# Reading the interface of a minibinder against a NUDIX protein

The starting design is a helical minibinder of 75 residues, set against a NUDIX domain-containing protein from Lachnospiraceae.

Target sequence: MKKLLVLDSHDYNNNVPVFEKNAVRAIIIKNGLFAMQLGNSGEYKIPGGTVEEGESFEQALLREIREETGLSVKPDSITELGEIEEIRRDHFLGSRKYICHSFYYRCEVWEEVLETDMTMQETNLGYHLEWASIQQIISANSRLLKETWEMRDTLFFKLLLDNPQSIGL

Starting binder sequence: MKLSDITPEERAEVRANSIKVMNKAYARVYSITDPDELAERFAKIVAKLTDEDVAYNVNDNEDPSEFAKMFKRLK

Predicted structure:
Amino acid sequence: MKKLLVLDSHDYNNNVPVFEKNAVRAIIIKNGLFAMQLGNSGEYKIPGGTVEEGESFEQALLREIREETGLSVKPDSITELGEIEEIRRDHFLGSRKYICHSFYYRCEVWEEVLETDMTMQETNLGYHLEWASIQQIISANSRLLKETWEMRDTLFFKLLLDNPQSIGL
Amino acid sequence: MKLSDITPEERAEVRANSIKVMNKAYARVYSITDPDELAERFAKIVAKLTDEDVAYNVNDNEDPSEFAKMFKRLK
């Protein structure tokens, strides 16, 4: 998959153990709006998450989108867009290096929106499905998020605005 | 990250840092400014965390905008 961006914070030691993970993220567009997770503080996240052990990227994508948004991805619609690599000091074990590979896919979904299985606490603390314009997403996130590693999804949308053909949308 | 790949001392650091991240997220989401109120409400959640719960939250919450997900396993 094409590497779109490397977000390197340069705040880690080289030659240390690495915590490395893969994440899959879905770009879902209807009527010019993107399916997003809107957080309680007003920030937007592209739906997706970590690929678990024993799980294919397709399995992870279908699972995460259904869990987070209630949307069902059409497997035959999945198209690779690109990767953003994040490199920084691990926030939970500071002696280690963190690498996250975020793989972005264009996805189509069935019309039915199913229920997510959320508690009252998760609803009050967590993200919910919101359809938003690219301008809404960039504006909100740019105001609310401060650290480079927080801006991963926002930078994806900025790349899309600057050159949509380079991403294949 | 597997817990078996880190030492007991490293597991303690991961737990402590996870608690700090969760505490900040909890305070932000509920707009709690009184540190005694925050400590009281959060202490019960922390007391229930296993090492596996902490590892799951860390692995699933690679993005700070997902802080709210850190409470998913504490139903």

The binder's helix 1 lies along a target loop bearing F92 and L93. The end of helix 3 and the following loop meet the target's strands around F19, K21 and Y98, while helix 4 reaches target K45, Y127 and W149. All structures and outcomes here are computed predictions, and none has been tested experimentally.

Each round mutates the current lead, meaning the best binder so far.

## Helix 3 and the following loop

Q: Binder V58, in helix 3, rests against target F92. With V58L, would the binder hold on more firmly?

A: Yes, far more firmly in the prediction, and this becomes the current lead. The binder shifts, with L58 lying against target R96 and making a backbone hydrogen bond to it. Binder R28 and V29 gain backbone hydrogen bonds to target S41 and N40. The longer side chain may help by reseating the whole binder.

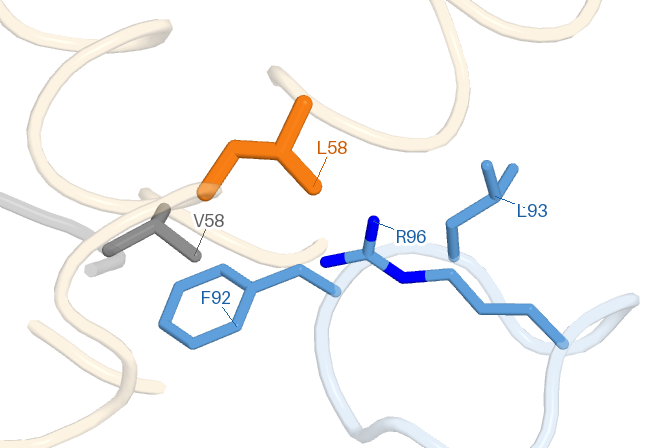
V58L beside target F92, L93 and R96, with the old side chain gray, the new one orange and target residues blue. In every panel, a dashed line is a polar contact in that particular model; some don't hold up in repeat predictions, and the text doesn't count them.

Q: Binder D60 ends helix 3 with a backbone hydrogen bond to target K21. Binder E62, in the loop, forms a salt bridge with target R88 and touches H91, F92 and W149. Does D60N/E62P bind more tightly or more loosely than the current lead?

A: More tightly, as modelled, and both mutations join V58L in the lead. N60 keeps the backbone bond, P62 touches only target F92, and binder N61 gains contacts with target F19 and K21. Proline may stiffen the loop, or shedding negative charge may help, but neither mutation can be credited alone.

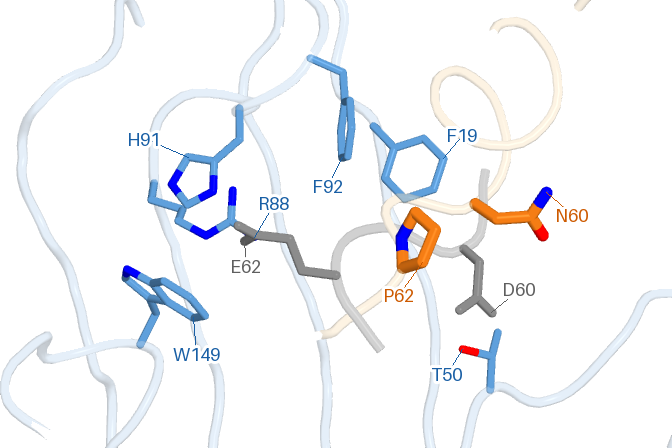
D60N/E62P with target F19, R88, H91, F92 and W149.

Q: Binder R28, in helix 1, bonds to target S41 and pairs with E150. Binder N61 nestles among target F19, F92 and Y98, hydrogen bonding to K21 and D90. Is the interaction likely to be reinforced by R28P/N61D?

A: No, it is predicted to be badly undermined. The pose shifts, P28 merely leans on target S41, and D61 has only a salt bridge to target K21. Proline probably distorts helix 1, though this round cannot separate the two effects.

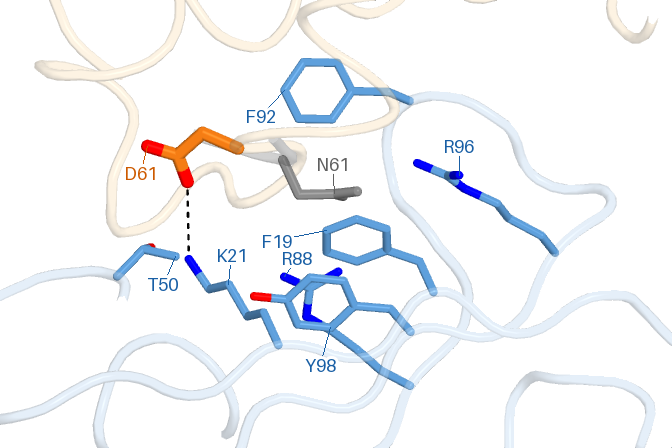
N61D with target F19, K21, F92 and Y98.

## Around target F92 and L93

Q: Binder V14, in helix 1, touches target F92 and L93, and binder F67, in helix 4, also meets F92. Would V14I/F67M give a firmer hold?

A: No, the predicted hold is about as firm as before, so the lead stands. I14 touches only target L93, while M67 still meets target F92. Both remain hydrophobic, which may be enough.

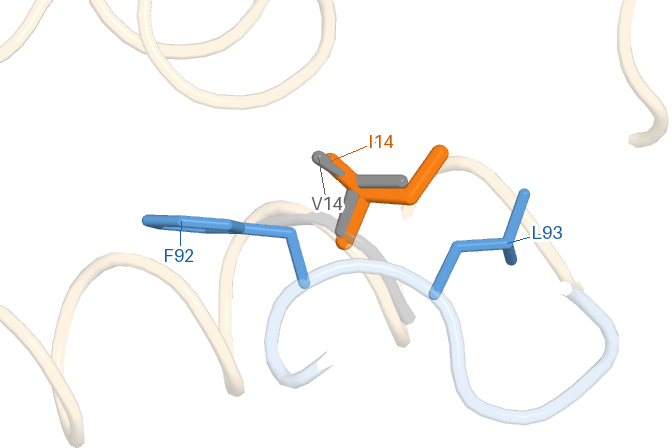
V14I beside target F92 and L93.

Q: Binder I6, in the opening loop, has no stable contact with the target. Does I6L bind more tightly or more loosely?

A: Neither; it is predicted to bind about as well and is not kept. L6 only grazes target L93, probably too lightly to matter.

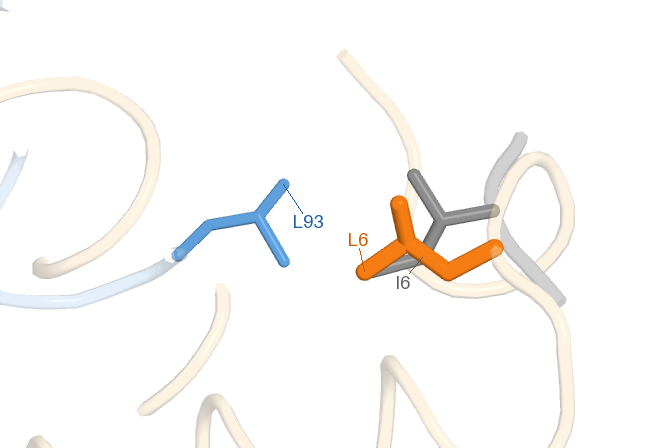
I6L near target L93.

Q: Binder N57, in helix 3, and binder F67 both lie against target F92. Is N57K/F67G likely to reinforce the interaction?

A: No, computed binding is far weaker. The binder shifts and loses its backbone bonds to target N40 and S41. K57 still meets target F92, while G67 only brushes target L125 and Y127. Glycine may loosen helix 4 and leave a cavity, though the lysine could contribute too.

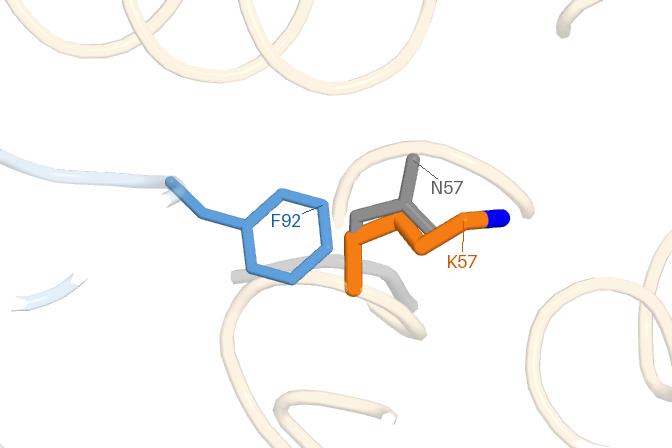
N57K beside target F92.

## Facing the target's strands and the F92 loop

Q: Binder E66, in helix 4, now only skims target K21 and T50. With E66Q, would the binder grip more firmly?

A: No, the modelled grip is much the same, and the lead stays. Q66 skims the same residues, suggesting that this charge matters little.

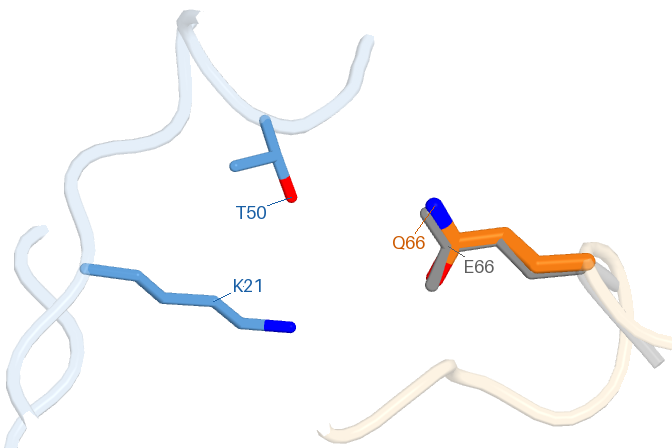
E66Q near target K21 and T50.

Q: Binder N17 and V21, in helix 1, both press on target F92, and N17 hydrogen bonds to its backbone. Does N17Y/V21R bind more tightly or more loosely?

A: Far more loosely, by prediction. No reliable pose emerges, so new contacts cannot be read. The larger side chains plausibly crowd the space that target F92 occupies.

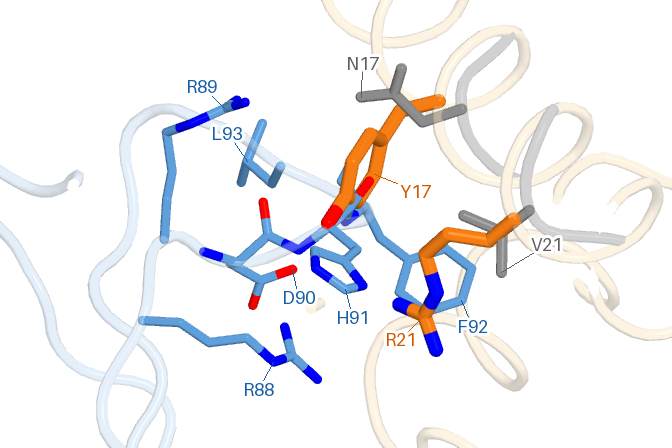
N17Y/V21R overlaid on the lead's pose, with target R88 through L93.

Q: Binder N57 touches target F92, while binder N61 sits among target F19, F92 and Y98 and bonds to D90. Is the interaction likely to be reinforced by N57D/N61D?

A: No, it is predicted to be left about as it is, and the lead is unchanged. D57 stays on target F92. D61 gives up target F19 and D90 but gains a salt bridge to R88 and a hydrogen bond to Y98, which may compensate. This points to proline as the likelier problem in R28P/N61D.

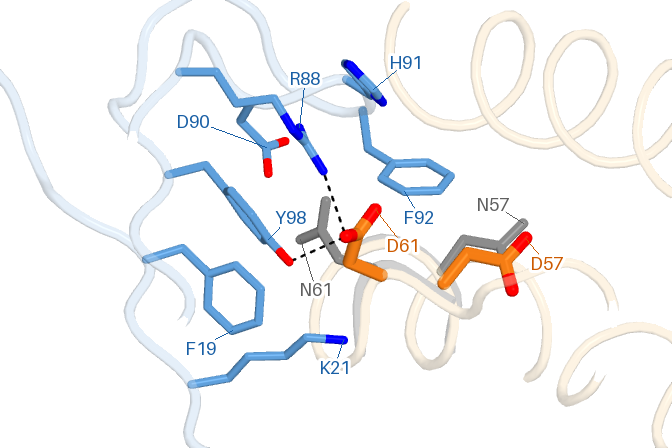
N57D/N61D with target K21, R88, D90, F92 and Y98.

Q: Binder E10, in helix 1, leans on target L93, and binder N60 makes a backbone bond to target K21. Would E10K/N60D hold the target more firmly?

A: No, the expected hold is far weaker, with no dependable pose. Position 10 reverses its charge and position 60 regains its original acid. Either could upset the electrostatics.

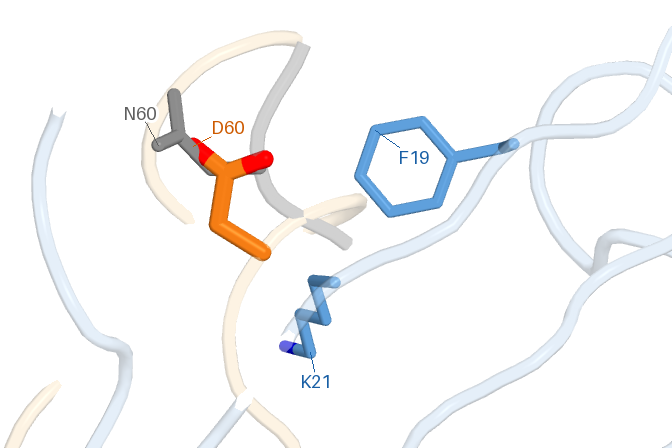
N60D overlaid on the lead's pose, with target F19 and K21.

## Along helix 1 and the nearby loops

Q: Binder R28 has a backbone hydrogen bond to target S41 and a salt bridge to target E150. Does R28K bind more tightly or more loosely?

A: Neither; predicted binding is similar, and the lead keeps arginine. K28 makes both contacts, so either positive side chain appears to serve.

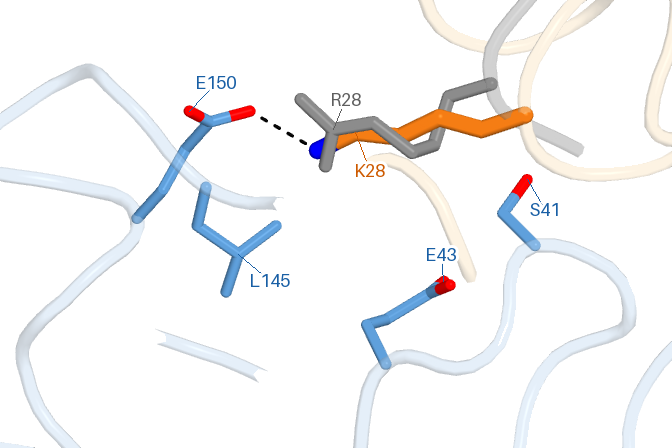
R28K with target S41, E43, L145 and E150.

Q: Binder E13 touches target L93 and hydrogen bonds to the backbone of target G94. Binder N61 fits among target F19, F92 and Y98. Is E13L/N61W likely to reinforce the interaction?

A: No, it is predicted to be severely undermined, and the binder cannot be placed with confidence. Leucine's side chain cannot make the hydrogen bond, and tryptophan may be too bulky for its site.

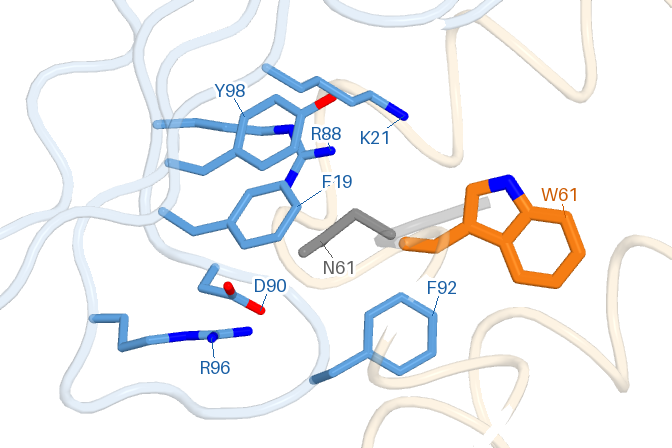
N61W overlaid on the lead's pose, with target F19, K21, D90, F92 and Y98.

Q: Binder S31, in the loop after helix 1, grazes target N40 and S41, and binder N57 touches target F92. With S31Y/N57I, would the hold be firmer?

A: No, it is less firm in the model. I57 stays on target F92, and Y31 only brushes target N40 and N124. Binder Y26 gains contacts, but binder R28 loses its bond to target S41. Tyrosine's bulk may nudge helix 1, although isoleucine's share is unknown.

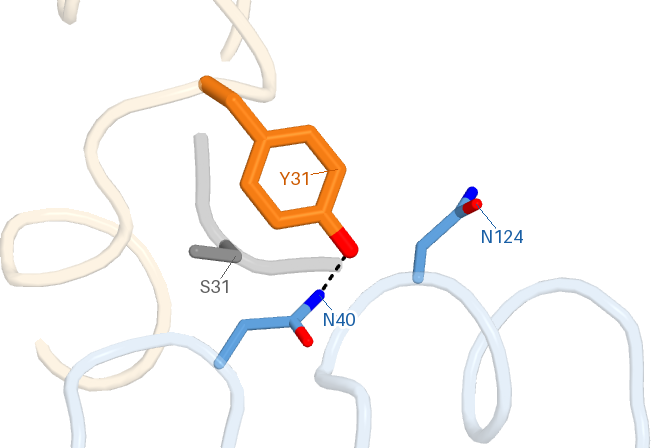
S31Y near target N40 and N124, with the old binder overlaid on the new pose.

Q: At the same lightly touching serine, does S31G bind more tightly or more loosely than the current lead?

A: Neither; computed binding is about equal, and serine stays. G31 still grazes target N40 and S41, so the hydroxyl seems dispensable.

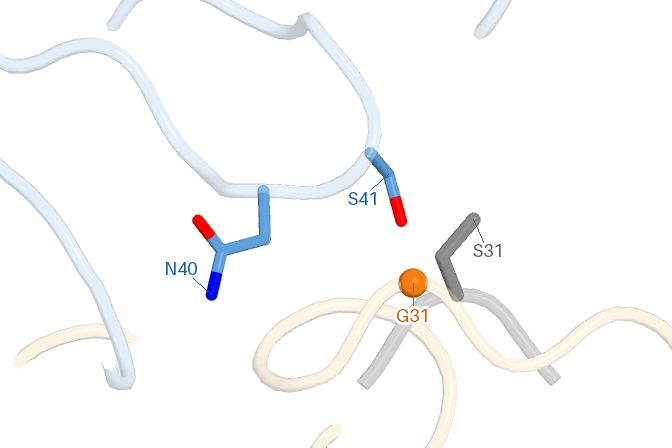
S31G near target N40 and S41.

Q: Binder E13 meets target L93 and the backbone of target G94. Is the interaction likely to be reinforced by E13R alone?

A: No, predicted binding falls sharply, and no trustworthy pose remains. Glutamate can accept a hydrogen bond from a backbone amide, whereas arginine's side chain cannot. Losing that bond would also fit the result for E13L/N61W.

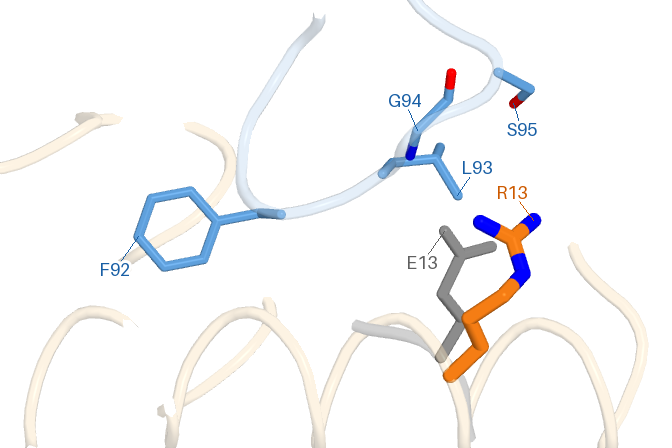
E13R overlaid on the lead's pose, with target F92, L93, G94 and S95.

Q: Binder E10 rests on target L93. Would E10M give a firmer hold?

A: No, the predicted hold is far less firm. M10 still touches target L93, while binder V29 loses its bond to target N40 and binder S65 leaves target Y127. The local contacts do not explain so large a drop. Together with E10K/N60D, it suggests that negative charge matters here.

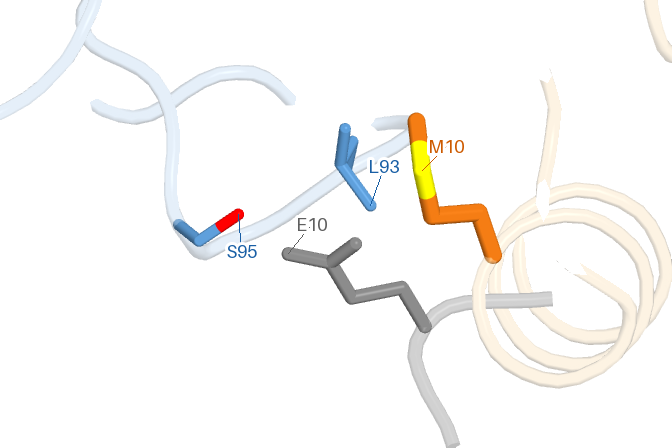
E10M beside target L93 and S95.

## Helices 3 and 4

Q: Binder N57 touches target F92, and binder S65, in helix 4, lies against target K45 and Y127. Does N57P/S65F bind more tightly or more loosely?

A: Neither; it is expected to bind about as well, and the lead stands. P57 keeps target F92, and F65 meets target E68 and Y127. Binder S18 and F67 lose touch with target F92, so gains and losses may cancel.

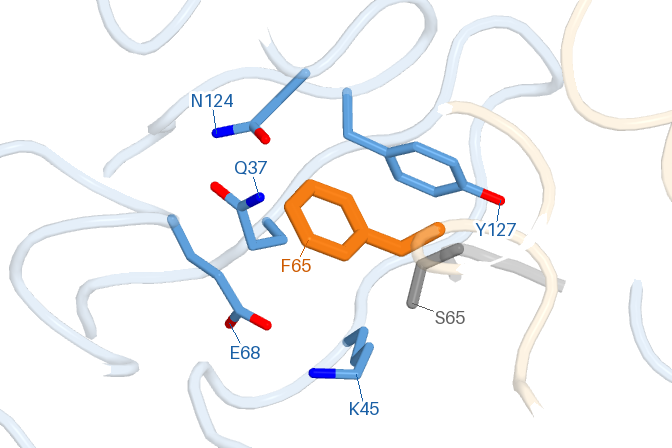
S65F with target K45, E68, N124 and Y127.

## The whole interface

The best design in the series is V58L/D60N/E62P. It is predicted to bind far better than the start, with a confidently modelled interface.

Final binder sequence: MKLSDITPEERAEVRANSIKVMNKAYARVYSITDPDELAERFAKIVAKLTDEDVAYNLNNNPDPSEFAKMFKRLK

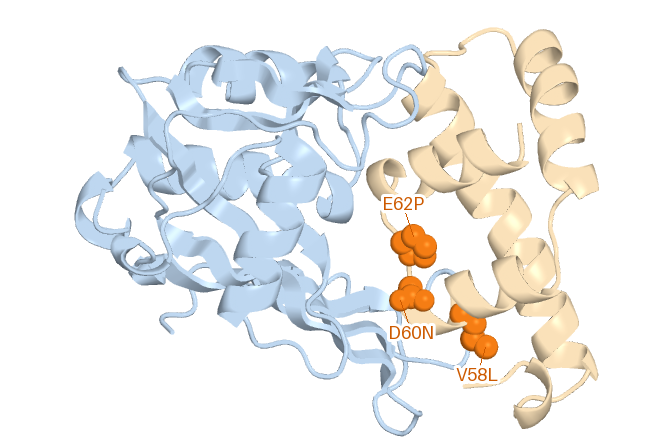
The final complex, with the target pale blue, the binder pale orange and side chains that differ from the start as orange spheres.

The predictions favor a binder that closely surrounds target F92 and L93. Binder V14, S18, V21, P62 and F67 line that site, while binder E13 and N17 hydrogen bond to the loop's backbone. They also favor leucine at binder position 58, glutamate at 10 and 13, and N60 together with P62. A compact polar residue suits position 61, a positive one suits 28, opposite target E150, and hydrophobic ones suit 14 and 67. Binder positions 6, 31, 57, 65 and 66 each tolerate some change without a predicted gain.

The clearest mutations to avoid are E10M and E13R. On the less direct evidence of paired mutations, the predictions also favor keeping bulky side chains away from binder positions 17, 21, 31 and 61, proline away from 28, and glycine away from 67.